# Mutating a minibinder against a DUF1344 domain-containing protein

Target, a DUF1344 domain-containing protein from Hyphomicrobiales (possibly a single domain of it): MRIPAAAFALFMFALPALAADAEGKVTKVDEDNLTITLENGQTYKLPSEMDISVIQPGMEVVLAYREGDKGVKQITDMVLPE

Starting minibinder, 73 residues: PSEAEAVVRILRRLARSSGLSPRARRRAARLRLRFERLIEERGESEEILEEIRRALADFARDNGLRFFPFPPQ

Structure prediction before any mutation:
């Protein structure tokens, strides 16, 4: 018995998306590893081109990321207060 | 994800962010829909990306925000 296309589409639609974006207050900035940690407990890696010094604990940020090598969450875009 | 997809994703989150005023959230929602429509109809040409960057810069300025790393061009 074949699974109907509607069931497959529902499965695809109902999957909890791996968050490709996140929001929250920065709790930790690691200048050595070029990472930040948000209140959600997750750690995200900044692009090497980005000046990590503009990010400080307490800032409220919104970011987009992709899963990088070895499951690292690699930031692609970010919004922060001026 | 492409440059434009990342922007759309961030705008969707901003539209639900408690850190923005209701007006700013509504504007982020409208920008997200506008950008999705532009991309769907006309693709991700440099001309369309430039329009997106300009509108984001205006939104960021009006709301005291800074985007990083916004695609350099």
């Amino acid at each position: 018995m074949r699974i109907p296309a509607a069931a497959f589409a529902l499965f695809m639609f109902a999957l909890p998306a791996l968050a490709a974006d996140a929001e929250g207050k920065v709790t930790k900035v690691d200048e050595d590893n070029l990472t930040i940690t948000l209140e959600n407990g997750q750690t995200y890696k900044l692009p090497s081109e980005m000046d990590i010094s503009v990010i400080q604990p307490g800032m409220e940020v919104v970011l987009a990321y992709r899963e990088g090598d070895k499951g690292v969450k690699q930031i692609t875009d970010m919004v922060l207060p001026e | 994800p492409s440059e434009a997809e990342a922007v759309v994703r961030i705008l969707r989150r901003l539209a639900r962010s408690s850190g923005l005023s209701p007006r700013a959230r509504r504007r982020a929602a409208r920008l997200r829909l506008r950008f999705e429509r532009l991309i769907e109809e006309r693709g991700e040409s440099e001309e369309i990306l430039e329009e997106i960057r300009r509108a984001l810069a205006d939104f960021a300025r009006d709301n005291g925000l800074r985007f990083f790393p916004f695609p350099p061009q």

The site lay mostly on the target's strands. The binder's first helix crossed them, with Ile10 on a largely hydrophobic patch around target Val62 and Ala64, and with Arg9 and Arg13 by the acidic target residues Asp21 and Glu23. A short binder strand ran alongside target residues 78 to 80, making backbone hydrogen bonds through Arg66 and Phe68.

All structures and binding effects here are model predictions, so experiments might show something different. Each variant was built on and compared with the best design up to that point, called the reference.

## The first helix and the acidic patch

Arg9Lys was predicted to bind worse than the starting design. Arg9 had rested against target Ala20 and Asp21, whereas the lysine variant could not be placed on the target with confidence. Since lysine keeps the positive charge, arginine's longer reach or flat guanidinium group may have mattered.

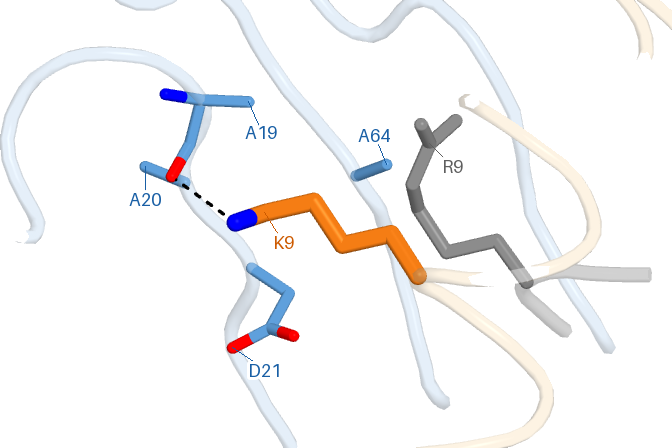
Arg9Lys beside target Ala20 and Asp21, with the old side chain in gray, the new one in orange and target residues in blue. Each close-up shows one of several predicted models, with close polar atoms joined by dashes; the text follows the consensus of the predictions, so the two can differ.

Arg13Glu/Arg66Asp underperformed in silico and gave no reliable binding mode. Arg13 had formed a salt bridge with target Asp21 and a hydrogen bond to its backbone, while Arg66 had paired with the backbone of target Leu80. Glutamate next to target Asp21 and Glu23 would be expected to repel them, although either mutation could have contributed.

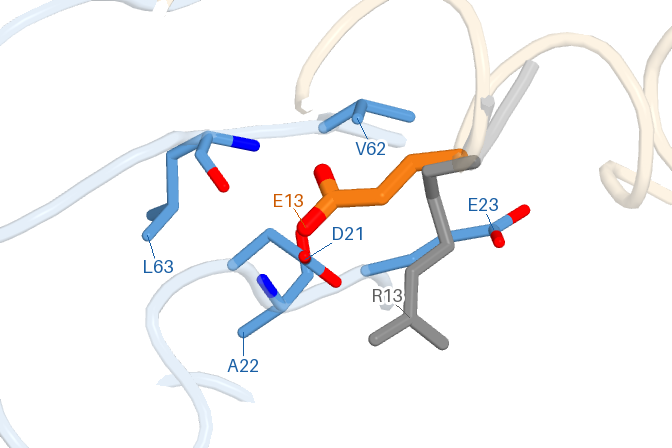
Arg13Glu, laid onto the reference pose, near target Asp21, Glu23 and Val62.

## The strand and its hydrophobic neighbors

Phe68Tyr produced a large predicted gain and became the reference. Phenylalanine had touched target Met50, Val54 and Leu80. Tyrosine kept Met50, Leu80 and the backbone hydrogen bond to target Met78, but gave up Val54. Elsewhere, binder Pro1 gained a backbone hydrogen bond with target Ala19, and binder Ala6 settled against Ala19 and Ala20. Binder Arg9 and Phe67 lost contact with target Ala20 and Val79, respectively.

Tyrosine preserves the aromatic ring and adds a polar tip, which may suit the rim of a hydrophobic patch. No hydrogen bond from its hydroxyl to the target appeared, however, so the local contacts did not explain the size of the gain.

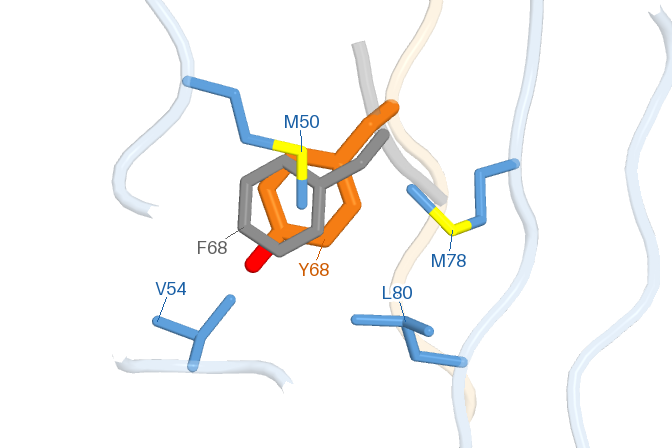
Phe68Tyr among target Met50, Val54, Met78 and Leu80.

With Leu65Asn, the modelled interface deteriorated sharply. Both side chains, at the start of the binder strand, lay against target Val79, and binder Phe67 regained its contact there. The likely problem was the quality of the packing, since a polar amide is a poor partner for valine and is costly to withdraw from water.

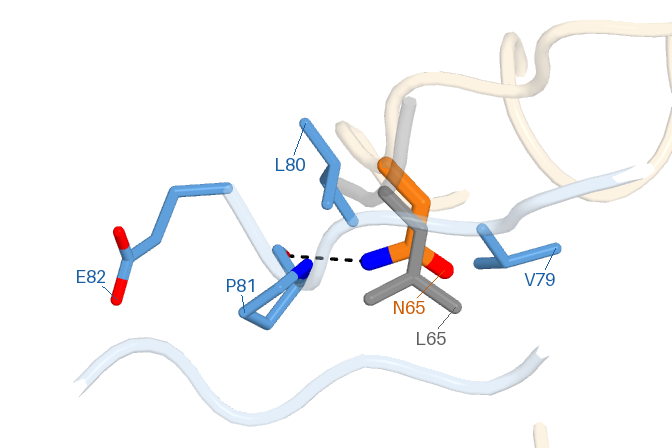
Leu65Asn beside target Val79, Leu80 and Pro81.

Val7Ile/Leu65Val was predicted to bind far worse. Position 7 in the first helix still touched target Asp77, position 65 still touched target Val79, and binder Phe67 again reached Val79. Together with the asparagine result, this suggested that position 65 needed leucine's size as well as its hydrophobicity, though the added bulk at position 7 could also have been responsible.

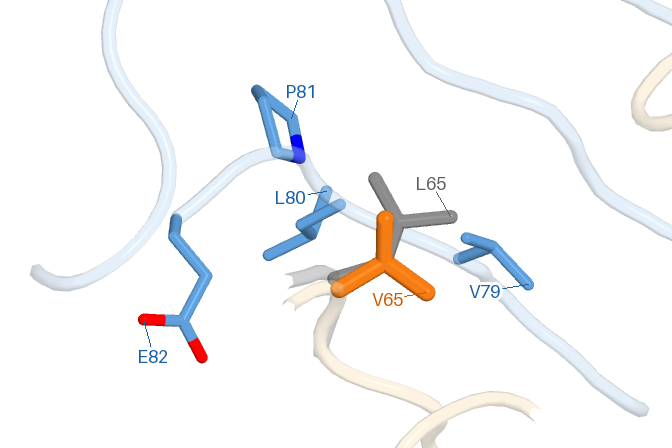
Leu65Val with target residues Val79 through Glu82.

## The helical contacts

Arg9Met/Leu14Val gave a predicted loss. In this reference Arg9 formed a salt bridge with target Asp21, and methionine retained only the packing. Val14 sat more firmly on target Val62 than Leu14 had, and binder Phe67 picked up target Val79. Losing the charge pair plausibly outweighed these additions, but the mutations were not tested separately.

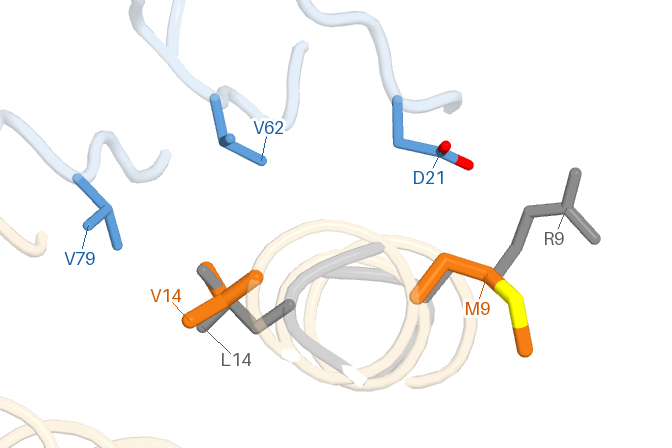
Arg9Met and Leu14Val with target Asp21, Val62 and Val79.

Arg53Tyr, in the third helix, was predicted to be severely damaging. Arginine had made a salt bridge with target Asp77, which tyrosine only grazed. The contacts of binder Pro1 and Ala6 around target Ala19 and Ala20 also disappeared, while Arg9 returned to target Ala20 and Phe67 to target Val79. A neutral ring cannot balance a carboxylate's charge, and the salt bridge may also have helped to position the binder.

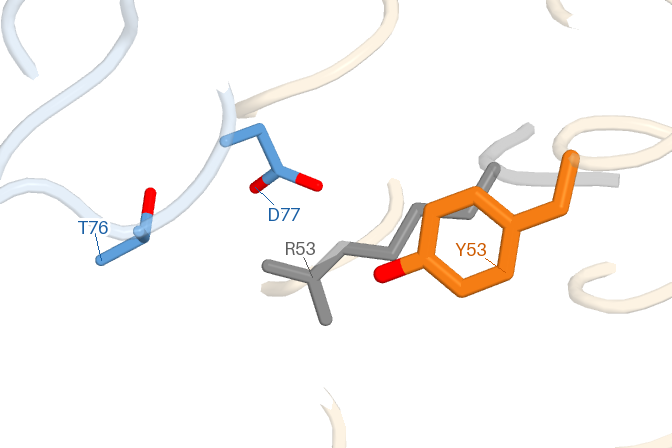
Arg53Tyr next to target Thr76 and Asp77.

## Around the target's C-terminus

Ala29Val/Gly64Asp was predicted to be tolerated, with no clear change, and was not carried forward. Position 29 in the second helix had no lasting target contact in either form. In the loop before the strand, Gly64 had only brushed target Glu82, whereas Asp64 made a backbone hydrogen bond with it. Bringing two acidic residues together may have offset that bond.

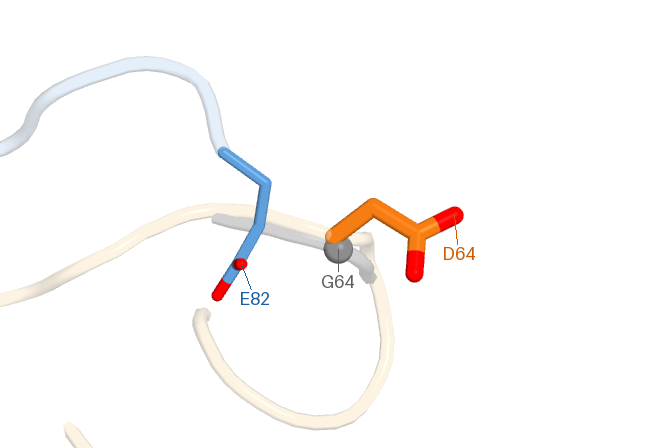
Gly64Asp beside target Glu82.

Arg66Trp/Pro69Asn underperformed badly in silico, leaving the binder's placement uncertain. Besides its backbone pairing with target Leu80, Arg66 had lain against Leu80 and Glu82 and hydrogen-bonded to the backbone of target Pro81. Pro69 had made only glancing contact with target Thr76 and Asp77. A rigid indole may fit this acidic end of the target less well than a flexible cation, and removing proline may have loosened the strand.

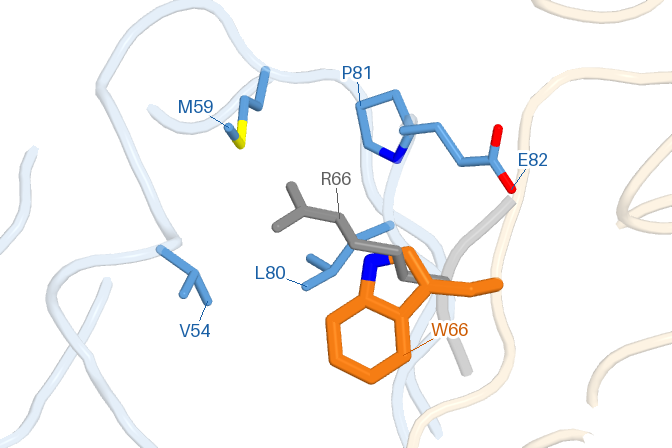
Arg66Trp near target Val54, Leu80, Pro81 and Glu82.

## The start of the first helix

Glu3Asn/Ala6Tyr led to a large predicted loss. Asn3 removed a negative charge close to target Asp77 and made no steady contact itself. Ala6 had fitted against target Ala19 and Ala20, while tyrosine reached across the target's Ala19, Ala64, Arg66 and Thr76.

Contacts changed all along the helix. The binder lost the Pro1 bond to target Ala19, the Val7 contact with Asp77 and the Arg13 salt bridge to Glu23. It gained Arg9 packing on target Ala20, plus hydrogen bonds from Arg13 to the Asp21 backbone and from Ser17 to Glu23. The bulky ring may have shifted the helix, although its effect was not isolated.

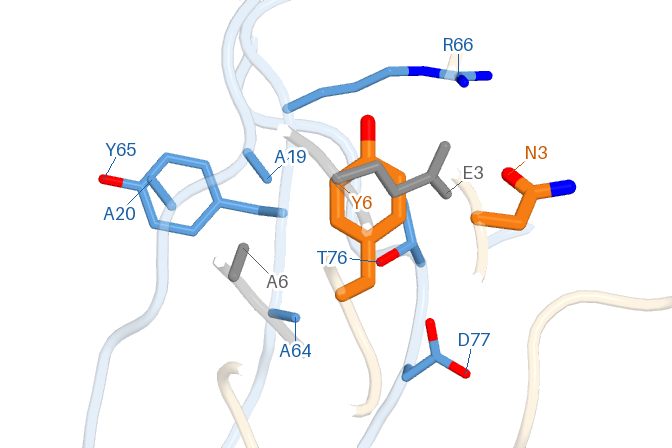
Glu3Asn and Ala6Tyr with target Ala19, Ala64, Arg66, Thr76 and Asp77.

## Side chains across the strand and first helix

Tyr68Arg was predicted to bind much worse, and no dependable complex emerged. Tyrosine had covered target Met50 and Leu80 while its backbone paired with Met78. As both phenylalanine and tyrosine had supported a defined interface, this nonpolar patch appeared to prefer an aromatic ring to a charged chain.

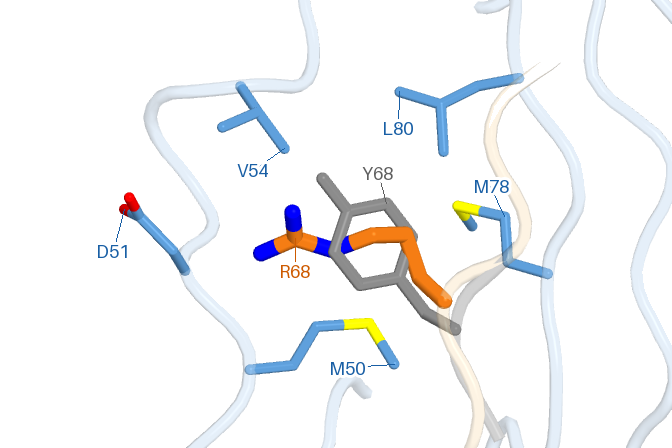
Tyr68Arg near target Met50, Val54, Met78 and Leu80.

The modelled interface deteriorated with Arg13Gln. Arginine had stretched over target Asp21, Ala22, Glu23 and Val62, forming salt bridges with both acids. Glutamine hydrogen-bonded to Asp21 and still touched Glu23 and Val62. A neutral hydrogen bond donor thus seemed an incomplete substitute for positive charge, consistent with the earlier glutamate variant.

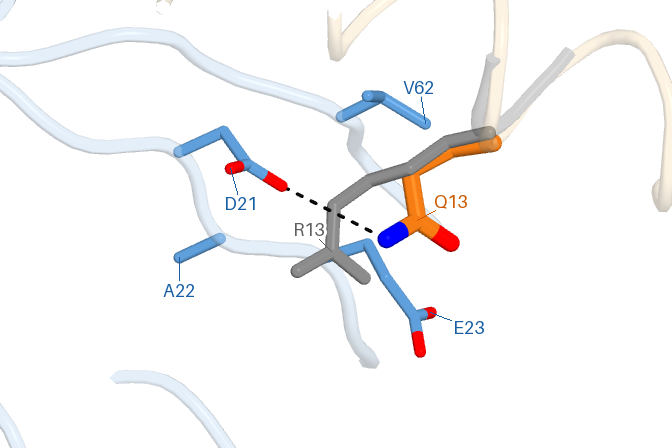
Arg13Gln with target Asp21, Ala22, Glu23 and Val62.

Gly64Gln/Phe67Arg was predicted to be highly damaging. Gly64 had been at the edge of contact with target Glu82, and Phe67 had leaned on target Asp77. Arginine might look like a natural partner for that aspartate, but the variant had no trustworthy pose, so the contacts could not explain the loss or assign it to either mutation.

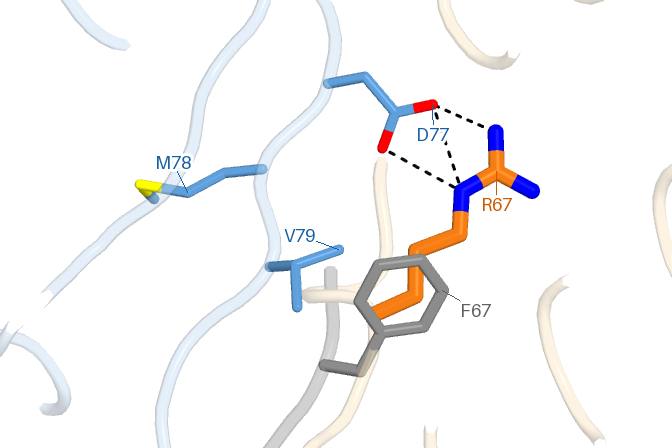
Phe67Arg beside target Asp77, Met78 and Val79.

## The binder's N-terminus and third helix

Pro1Met/Leu56Ile outperformed the reference in silico, and both mutations were carried forward alongside Tyr68. Met1 kept the backbone hydrogen bond with target Ala19 and added packing against Ala20. Ile56 lightly touched target Val79, where Leu56 had made no steady contact, and binder Phe67 regained Val79. Extra nonpolar contact at either site could account for the gain. The Phe67 contact alone was unconvincing as a cause, having also appeared in variants that fared worse.

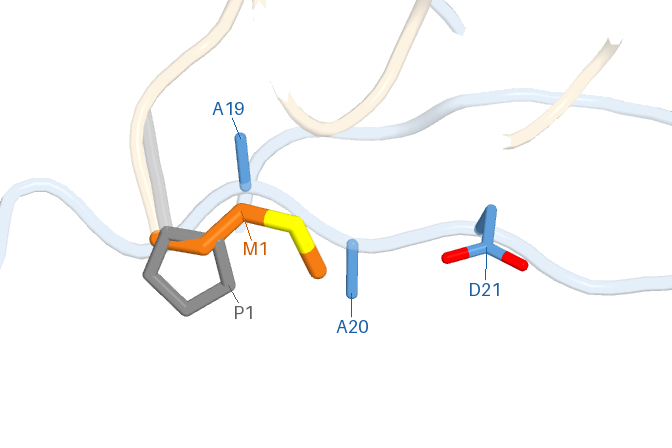
Pro1Met next to target Ala19, Ala20 and Asp21.

## The strand, loops and second helix

Gly64Asn/Arg66Pro brought a steep predicted loss, with no well-defined bound arrangement. Gly64 had only skimmed target Pro81 and Glu82, but Arg66 had hydrogen-bonded to the backbones of target Leu80 and Pro81. Proline lacks an amide hydrogen and restricts the backbone, so disrupted strand pairing was a reasonable inference, without excluding a role for Asn64.

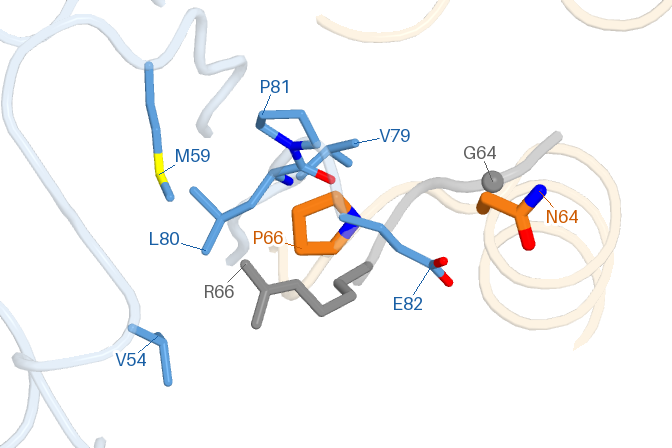
Gly64Asn and Arg66Pro, laid onto the reference pose, near target Leu80, Pro81 and Glu82.

Ser17Ala/Glu40Arg left the modelled interface about as good as before, and the reference stayed. Neither loop position 17 nor position 40 in the second helix held a steady target contact before or after, which probably explained why even a charge reversal made little difference.

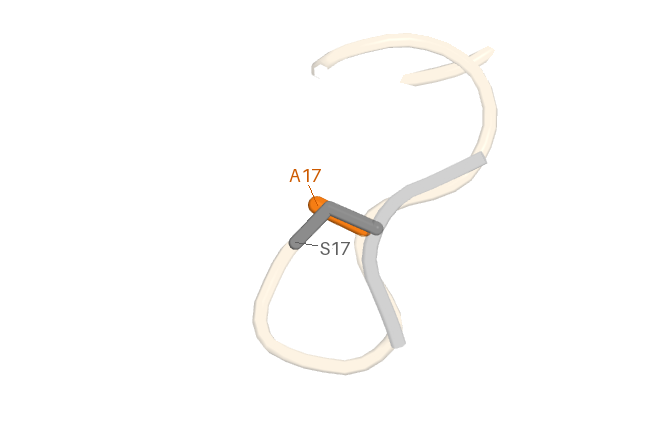
Ser17Ala, with no target residue close enough to be drawn.

Ser18Glu/Phe67Val was predicted to bind about equally well and was not kept. Loop position 18 stayed out of steady contact. Phe67 had rested on target Asp77 and Val79, whereas valine only brushed Met78, Val79 and Leu80. Nearby, binder Arg66 gained target Val54 but lost its bond to Pro81, and binder Phe70 lost target Pro47. Tyr68 exchanged target Leu80 for Pro47 and a hydrogen bond to Glu49. These rearrangements may have roughly cancelled.

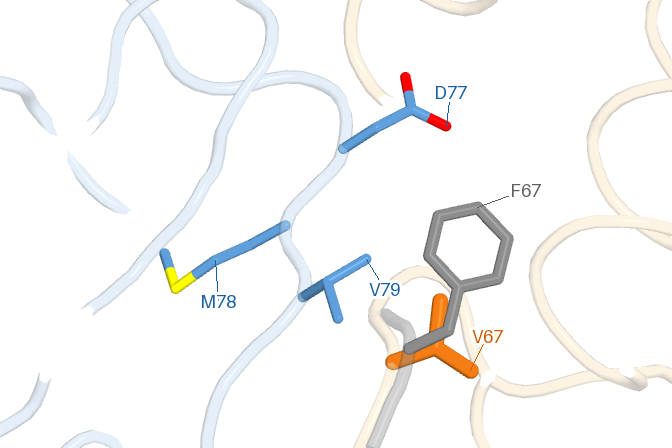
Phe67Val alongside target Asp77, Met78 and Val79.

Leu33Arg performed on a par with the reference in silico and did not replace it. Neither side chain engaged the target consistently, in keeping with the other second-helix positions tried.

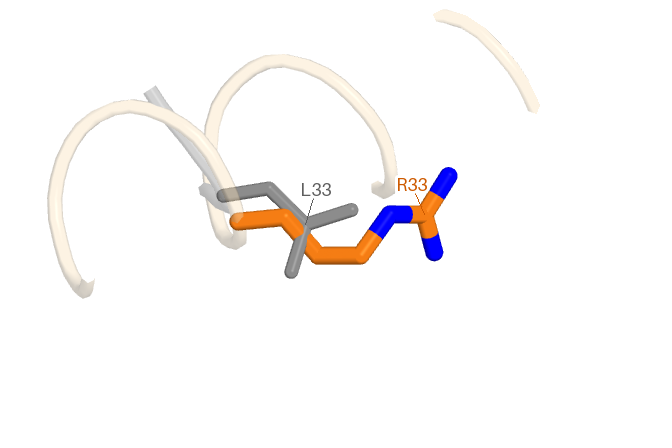
Leu33Arg, with no target residue near enough to appear.

## The central hydrophobic patch

Ile10Gln/Leu65Gln was predicted to bind far worse and could not be positioned reliably. Ile10 had nestled against target Val62, Leu63, Ala64 and Asp77, and Leu65 against target Val79. Both mutations put polar amides on mostly nonpolar surface. Because a polar replacement at position 65 had already caused a large predicted loss alone, the share due to Ile10Gln remained unknown.

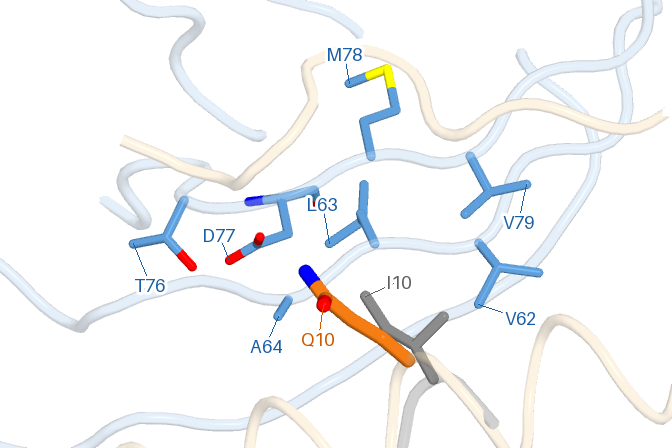
Ile10Gln, laid onto the reference pose, near target Val62, Leu63, Ala64 and Asp77.

## The interface as a whole

The best design was Pro1Met/Leu56Ile/Phe68Tyr, which had a confidently modelled interface and was predicted to bind far better than the start.

Its sequence: MSEAEAVVRILRRLARSSGLSPRARRRAARLRLRFERLIEERGESEEILEEIRRAIADFARDNGLRFYPFPPQ

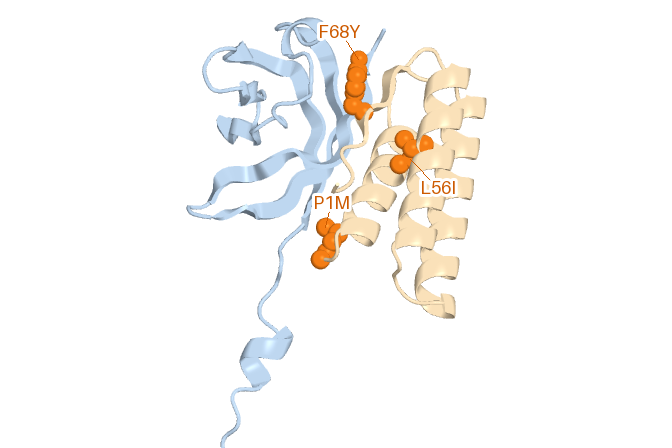
The whole final complex, with the target in pale blue, the binder in pale orange and side chains that differ from the start as orange spheres.

The predictions favored a binder that paired its backbone at positions 66, 68 and 70 with target Leu80, Met78 and Thr76. Along that stretch, the best-supported side chains were tyrosine at 68, over target Met50 and Leu80, and leucine at 65, against target Val79. They also favored arginines facing the target's acids: Arg9 at Asp21, Arg13 between Asp21 and Glu23, and Arg53 at Asp77.

Evidence from paired mutations was less direct, but supported keeping arginine at binder position 66, a hydrophobic residue at 10 and a small one at 6, and taking Met1 and Ile56 together. The changes tried at 17, 18, 29, 33 and 40 were tolerated, as were Asp64 and Val67 in their respective pairs. The predictions argued against replacing the salt-bridging arginines, putting a polar residue at 65 or placing arginine at 68. More tentatively, they disfavored shortening the side chain at 65, crowding position 6 and introducing proline at 66.